# Shaping a minibinder for a DUF6705 protein

The target was a DUF6705 domain-containing protein from Zhouia amylolytica. Its binding site combined a strand available for backbone pairing with a broad surface of aromatic and aliphatic side chains, bordered by charged groups.

Target sequence: MKSTQNSELNKYLGTWVYSNGNETFKIKLLPSRFPLPDGTYENMIQGYHYYEKDGVIVESSFDKITTVINDHIYPGSTMGGGIIEHVLSIHIKDISKDKYGIVTLKLIEENKIKWSLRENSNETVTVGMSVKRSEQGFSMPSEMILEKSTNN

Starting minibinder, 72 residues: MPDIELHVFFFFPNPVAVEEDGEKKMRRLAPAIATVDGEEHFGVAYRDDDGFIRFNDLNPERRLTLVLPLRR

Structure prediction before any mutation:
């Protein structure tokens, strides 16, 4: 019998798509694991995203997609797996702006998920006299309803 | 002094034993990426008793270890 958290994570796996007349956003969520010093593993989700606007690919990590597990390298543009009260949290890299945001994913139906992306300005630690100033906002939509793709 | 940026993802709920300054400590770990002068290192982060963030590279050949103050 799988743990409750593992069975809950499975509901989020797969490809989720948002489309309107001039935008397409896709996120693909795959199972992953993280090694701990005691030789055990924590279950996680790795994800990859694709954003196209007005016929132009704004950014994508889809060329990095792999199911091969490497305990030292995590090629996805997202990482997460914390579920609290039926909401999945992931961190996503905005590739164009070289910064991370925090996404909550809430299942509203079996095939529909609410995406909410917010700034992550308080969870980065810096040392030295260089302060990295990230461009404000994100290169992708902050609020979306995504639908599960049939082709994953 | 090198420029260091540490992004900490999620702290796992169950503490595990780590070696910290020669002592066994029980710490909640998080996946993290440390960028040291533009070079990315994937590893684990955790908070110590003094409120510092500690980072250890997952790649045993790199052996990067950092002790960093947390900023908000």
């Amino acid at each position: 019998m799988k743990s409750t958290q593992n069975s809950e994570l499975n509901k989020y796996l797969g490809t989720w798509v948002y489309s309107n007349g001039n935008e397409t956003f896709k996120i693909k969520l795959l199972p992953s694991r993280f090694p701990l010093p005691d030789g055990t593993y924590e279950n996680m989700i790795q994800g990859y995203h694709y954003y196209e606007k007005d016929g132009v690919i704004v950014e994508s990590s889809f060329d990095k997609i792999t199911t091969v597990i490497n305990d030292h390298i995590y090629p996805g543009s997202t990482m997460g797996g914390g579920i609290i009260e039926h909401v999945l949290s992931i961190h996503i890299k905005d590739i164009s702006k070289d910064k991370y945001g925090i996404v909550t994913l809430k299942l509203i139906e079996e095939n529909k998920i609410k995406w909410s992306l917010r700034e992550n300005s308080n969870e980065t630690v810096t040392v030295g006299m260089s302060v990295k100033r990230s461009e404000q906002g994100f290169s992708m939509p902050s609020e979306m309803i995504l639908e599960k793709s049939t082709n994953n | 002094m090198p420029d260091i940026e540490l992004h900490v993802f999620f702290f796992f709920p169950n503490p595990v034993a780590v070696e910290e300054d020669g002592e066994k400590k029980m710490r909640r770990l998080a996946p993290a990426i440390a960028t040291v002068d533009g070079e990315e290192h994937f590893g684990v982060a955790y908070r110590d008793d003094d409120g510092f963030i500690r980072f250890n590279d997952l790649n045993p050949e790199r052996r990067l270890t950092l002790v960093l103050p947390l900023r908000r």

At the outset, the binder's first strand paired with target Val125 and Val127. The following loop set Phe9 against target Met79, His91 and Tyr100, and Phe12 against target Phe34, Leu36 and Glu42. Binder Pro31, Phe42, Val44 and Leu58 also gathered around target Phe34.

All structures and binding effects described here were predicted, not measured. Each round made one or more replacements in the incumbent, the best design up to that point.

## 1. Phe9 to Lys and Phe12 to Arg

When Phe9 to Lys and Phe12 to Arg were introduced into the starting design, predicted binding declined sharply. Both loop rings had rested on largely hydrophobic parts of the target, and without them the binder could not be placed reliably. Flexible, charged chains were probably poor substitutes on such surfaces, although the loss could not be divided between them. The starting design remained the incumbent.

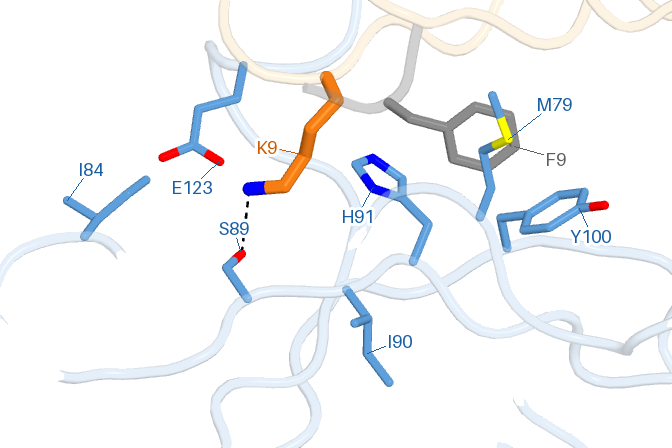
Phe9 to Lys near target Met79, His91 and Tyr100, with the old side chain in gray, the new one in orange and target residues in blue. These views use one predicted model apiece and draw its polar contacts as dashes; the text counts only contacts that most of the models share.

## 2. Leu6 to Val

It would seem that Leu6 to Val left predicted affinity where it was. Either residue, in the binder's first strand, formed a main-chain hydrogen bond with the backbone of target Val125. Such pairing makes no direct use of the side chain, which may explain the tolerance. Leu6 was retained.

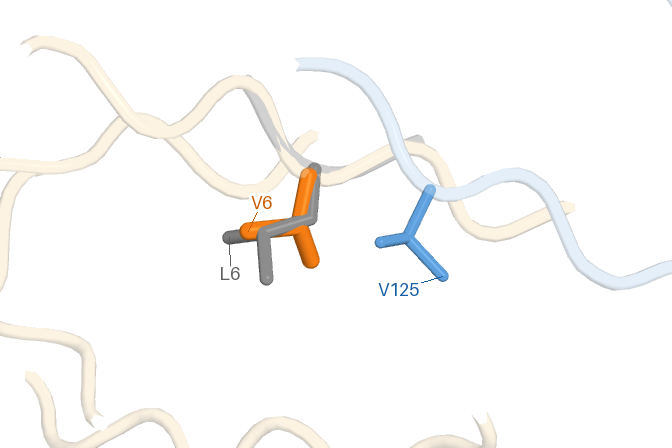
Leu6 to Val beside target Val125.

## 3. Leu6 to Lys and Phe9 to Trp

As I read the prediction, Leu6 to Lys with Phe9 to Trp was a loss for binding. Leu6 had paired with target Val125, while Phe9 had packed among target Met79, His91 and Tyr100 and hydrogen-bonded to that histidine through its backbone. The variant had no dependable bound arrangement. The larger indole may have fitted poorly, or lysine may have disturbed the strand; neither was kept.

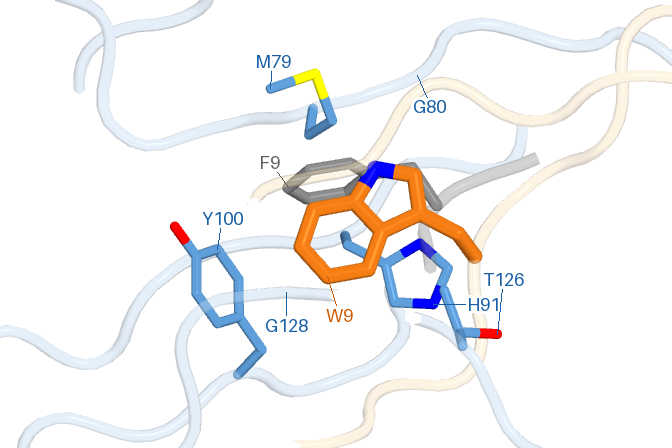
Phe9 to Trp with target Met79, Gly80, His91 and Tyr100.

## 4. Val44 to Tyr

The computed verdict on Val44 to Tyr was greatly improved binding. From the binder's fifth strand, valine had reached only target Phe34, whereas tyrosine lay against both Phe34 and Pro37. Binder Phe10 also gained contact with target Gly81.

Aromatic faces pack well against proline rings, so the likely advantage was a side chain long and flat enough to span this hydrophobic patch. The Tyr44 design became the incumbent.

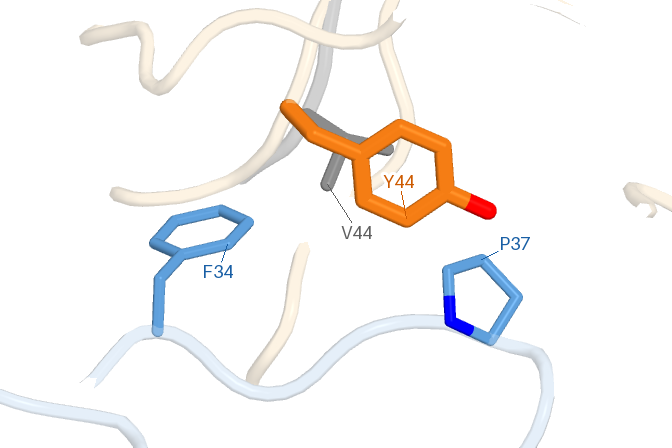
Val44 to Tyr beside target Phe34 and Pro37.

## 5. Asp3 to Glu and Tyr44 to Phe

Asp3 to Glu with Tyr44 to Phe had no appreciable effect on predicted binding. Near the binder's amino terminus, position 3 exchanged packing against target Ser130 for a glancing contact with Val127. Phe44 still covered target Phe34 and Pro37, suggesting that the ring, more than the hydroxyl, accounted for the earlier gain. The incumbent kept Asp3 and Tyr44.

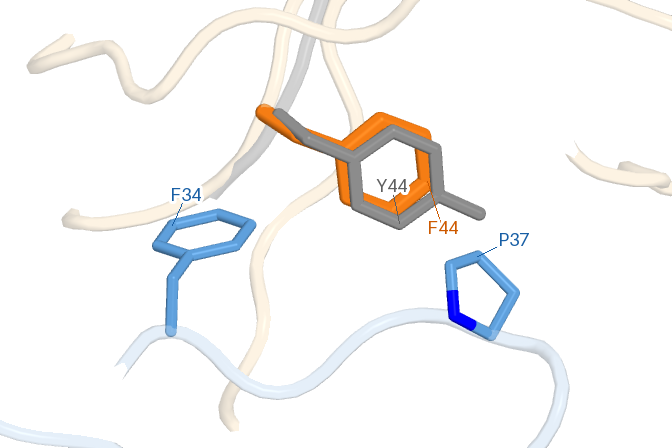
Tyr44 to Phe beside target Phe34 and Pro37.

## 6. Glu39 to Val

When Glu39 to Val was introduced into the incumbent, modelled binding held steady. Neither residue at this fifth-strand position made lasting contact with the target, so removing the charge apparently changed little at the interface. The replacement was set aside.

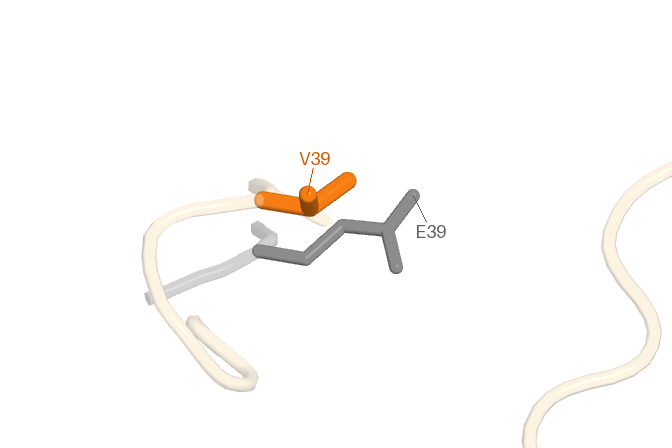
Glu39 to Val, with no target residue near enough to be drawn.

## 7. Pro2 to Ser

Pro2 to Ser appeared to leave expected affinity unchanged. Proline had no persistent target partner in the binder's opening loop, and serine merely brushed target Val127 and Gly128. So light a contact probably buried too little surface to matter, and Pro2 stayed.

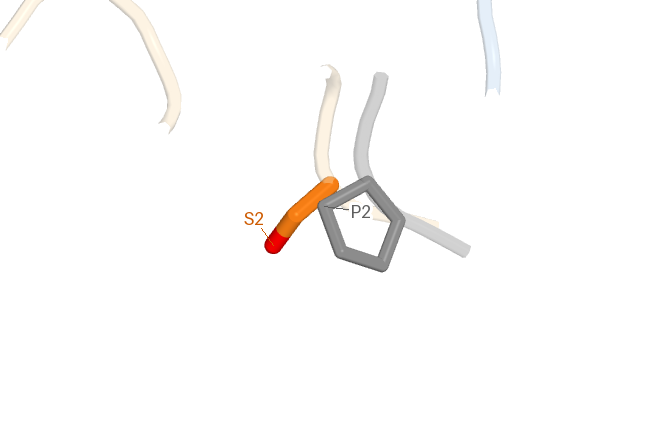
Pro2 to Ser, with no target residue within drawing range.

## 8. Phe12 to Lys

To my eye, Phe12 to Lys was a loss for predicted binding. The loop phenylalanine had covered target Phe34, Leu36 and Glu42, but lysine kept only Glu42. Binder Phe10 also lost contact with target Gly81. A nearby acid might seem to invite a positive charge, yet no salt bridge appeared, and hydrophobic coverage was evidently worth more. The incumbent retained Phe12.

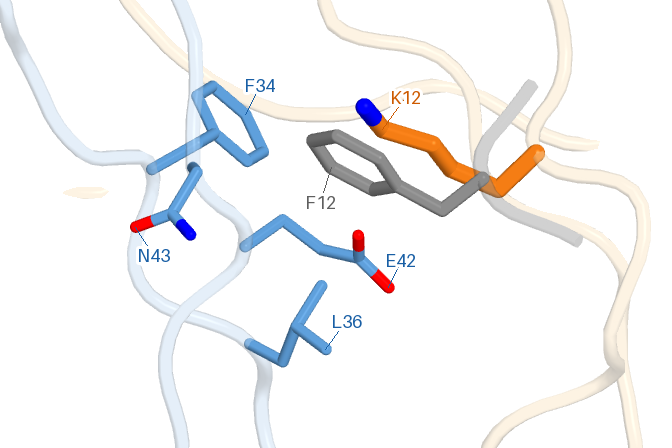
Phe12 to Lys with target Phe34, Leu36 and Glu42.

## 9. Ile4 to His

The verdict on Ile4 to His was unchanged binding in the model. In the incumbent, this first-strand isoleucine only grazed target Val127, and histidine found no stable partner. There seemed to be little side-chain packing to lose. Ile4 was kept.

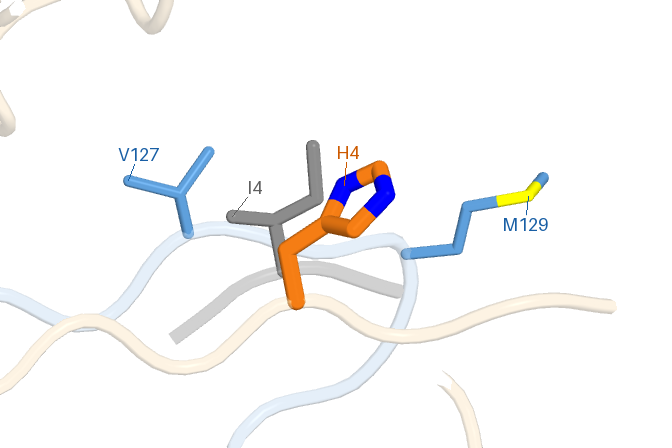
Ile4 to His near target Val127 and Met129.

## 10. Glu5 to Lys and His7 to Val

Glu5 to Lys with His7 to Val made no real difference to computed binding. On the binder's first strand, Glu5 had lightly touched target Lys132; lysine instead formed a salt bridge with target Asp98 and a hydrogen bond to its backbone. Valine preserved the histidine's packing against target Tyr100. Exposed ion pairs often barely repay the cost of displacing water, which may have applied here. Neither replacement was carried forward.

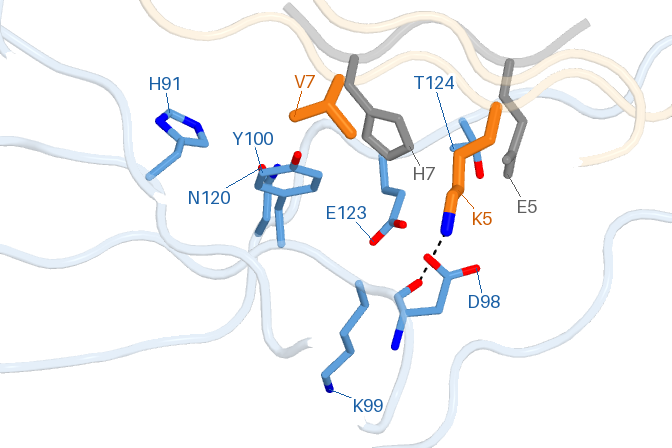
Glu5 to Lys and His7 to Val near target His91, Asp98, Tyr100 and Thr124.

## 11. His7 to Asn and Leu29 to Val

When His7 to Asn and Leu29 to Val entered the incumbent together, predicted binding improved. Asparagine maintained the contact with target Tyr100 and added a hydrogen bond to Thr124. In a binder loop, Val29 met target Pro37 as leucine had, while binder Phe10 gained target Ile102 and gave up Gly81.

A compact amide bonding beside the paired strands was a plausible source of the gain, but neither replacement was tested alone. Both passed into the new incumbent, alongside Tyr44.

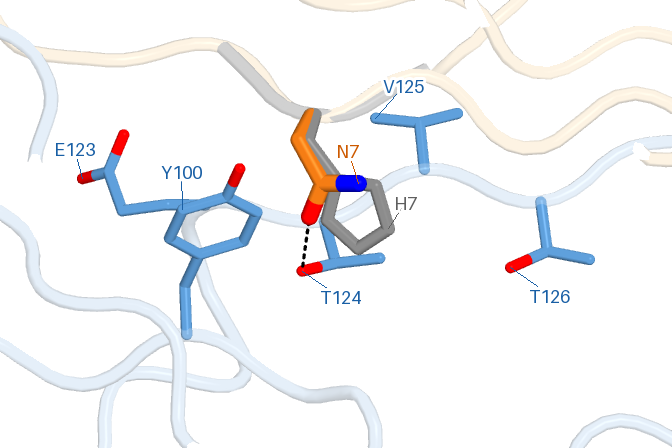
His7 to Asn with target Tyr100 and the stretch from Glu123 to Thr126.

## 12. Phe11 to Tyr

It would seem that Phe11 to Tyr left computed affinity much as before. This loop position had lacked a steady partner, and tyrosine supplied a hydrogen bond to target Glu123. Binder Val8 also met that glutamate, while binder Phe9 bonded through its backbone to target Asn122, against which Phe10 packed. These additions did not explain the flat result, though competition from water may have limited their value. Phe11 stayed.

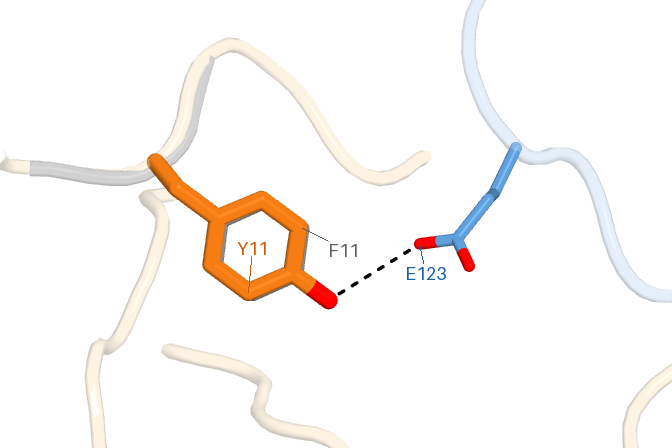
Phe11 to Tyr beside target Glu123.

## 13. Phe9 to Met and Leu70 to Trp

On my reading, Phe9 to Met with Leu70 to Trp was a setback for modelled binding. Methionine retained target Met79 and His91 but missed Tyr100. In the binder's tail, tryptophan skimmed target Val125, as leucine had.

Elsewhere, binder Glu5 lost its salt bridge to target Lys132, and binder Phe10 and Pro31 lost target Ile90 and Met79, respectively. Binder Asn7 bonded to target Asn120 and binder Ile33 reached target Tyr100, but binder Glu40 came close to the like charge of target Asp98. Removing the ring may have unsettled the interface, although a contribution from Trp70 could not be excluded. Both replacements were dropped.

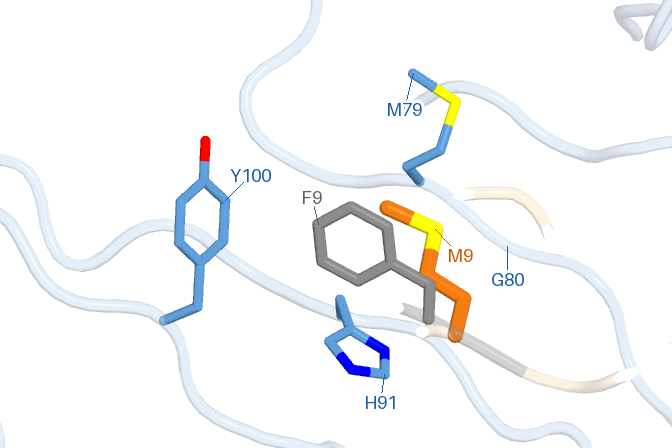
Phe9 to Met with target Met79, Gly80, His91 and Tyr100.

## 14. Val16 to Phe and Phe42 to Val

The predicted verdict on Val16 to Phe with Phe42 to Val was reduced binding. On the binder's second strand, the larger residue met the same target Leu36, Pro37 and Asp38. On the fifth, valine kept target Tyr74 but surrendered Ile73 and Met79. Binder Asp3 also lost its hydrogen bond to the backbone of target Met129. Shorter reach at position 42 offered the readiest explanation, though crowding at 16 remained possible. The incumbent stood.

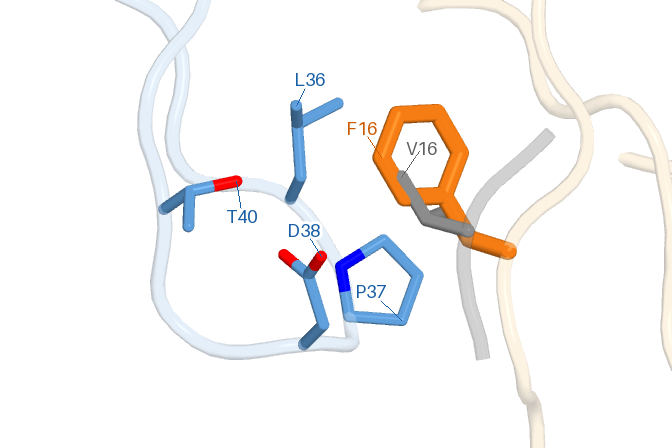
Val16 to Phe beside target Leu36, Pro37 and Asp38.

## 15. Arg63 to Asn

Arg63 to Asn had no evident effect on expected binding. Neither loop residue engaged the target consistently. Binder Phe42 gained target Phe34, while binder Ile33 and Leu58 lost target Met79 and His72, respectively, shifts that apparently mattered little on balance. Arg63 was retained.

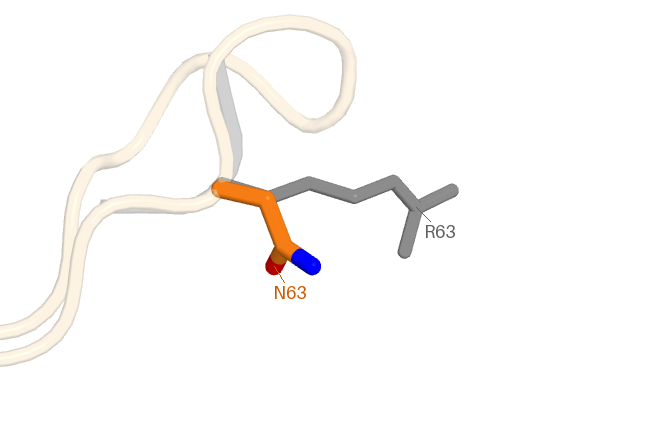
Arg63 to Asn, with no target residue close enough to appear.

## 16. Phe10 to Leu and Glu20 to Gln

When Phe10 to Leu and Glu20 to Gln were introduced, predicted binding held steady. Leucine preserved the loop's packing against target Ser89, His91 and Ile102 but lost Ile90, and binder Phe42 gained target His72. Position 20, on the second strand, had no regular target contact in either form. An aliphatic side chain thus seemed adequate at position 10, but the incumbent was unchanged.

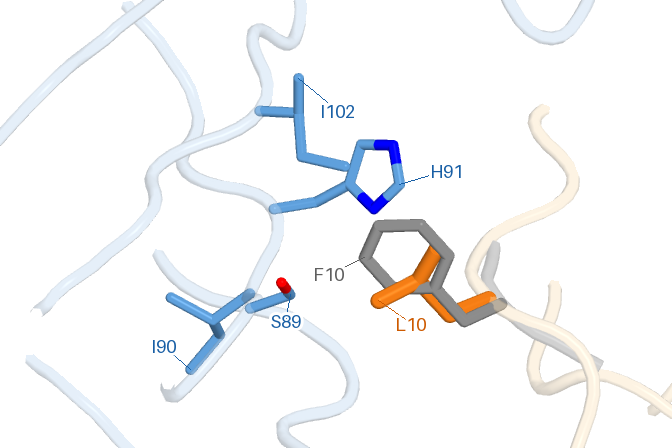
Phe10 to Leu with target Ser89, Ile90, His91 and Ile102.

## 17. Phe10 to Leu and Val29 to Ile

Phe10 to Leu with Val29 to Ile seemed to leave modelled affinity where it was. Leu10 again gave up only target Ile90, and binder Phe42 again reached target His72. Isoleucine rested against target Pro37, as valine and leucine had, suggesting that this contact accepted several branched hydrophobic shapes. Neither replacement was adopted.

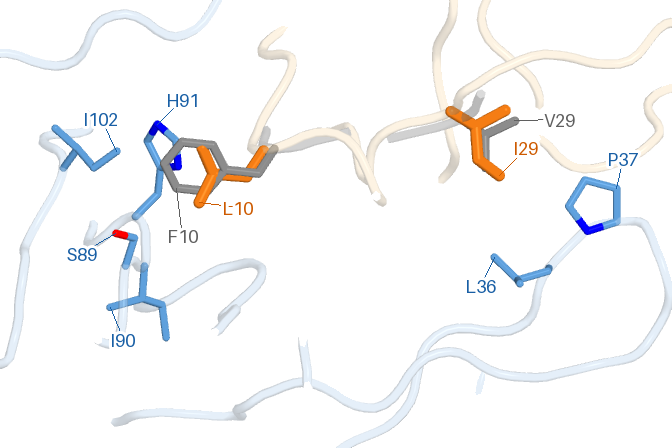
Phe10 to Leu and Val29 to Ile with target Leu36, Pro37, Ser89, Ile90, His91 and Ile102.

## 18. Phe10 to Leu and Arg72 to Thr

As I see it, Phe10 to Leu with Arg72 to Thr was a non-event for predicted binding. Leu10 kept target Ser89, His91 and Ile102, and binder Phe42 once more gained target His72. At the binder's carboxyl terminus, threonine packed against target Val125, whereas arginine had only brushed Asn122. A contact from a potentially mobile chain end may have been worth little. The incumbent remained.

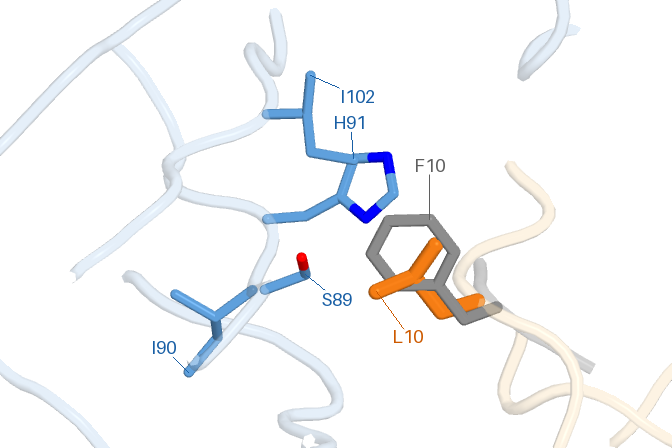
Phe10 to Leu beside target Ser89, Ile90, His91 and Ile102.

## The resulting design and the target's preferences

The best design carried Val44 to Tyr, His7 to Asn and Leu29 to Val, and its predicted binding was far better than that of the start.

Final sequence: MPDIELNVFFFFPNPVAVEEDGEKKMRRVAPAIATVDGEEHFGYAYRDDDGFIRFNDLNPERRLTLVLPLRR

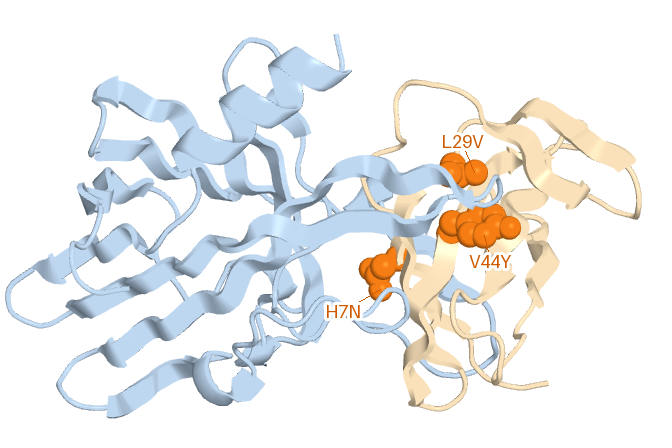
The whole final complex, with the target in pale blue, the binder in pale orange and side chains that differ from the start as orange spheres.

The predictions favored a binder that joined strand pairing to broad hydrophobic coverage. Binder positions 4, 6 and 8 paired through their backbones with target Val127, Val125 and Glu123, while binder Glu5 and Glu40 formed salt bridges with target Lys132 and Lys93. The clearest gain came from an aromatic ring at binder position 44, either Tyr or Phe, spanning target Phe34 and Pro37.

Phenylalanine was favored at binder position 12, over target Phe34 and Leu36. On the evidence of paired replacements, it was also favored at 9, against target Met79, His91 and Tyr100, and at 42, against target Ile73, Tyr74 and Met79. Binder position 10 accepted Phe or Leu. Asn7 and Val29 were favored as a pair, with Ile also tolerated at 29.

The models argued against positive charges in place of the loop rings at 9 and 12, and cautioned against Trp or Met at 9 and a short side chain at 42. Changes at the chain ends or away from the interface, and new polar contacts with target Asp98 or Glu123, brought no predicted advantage.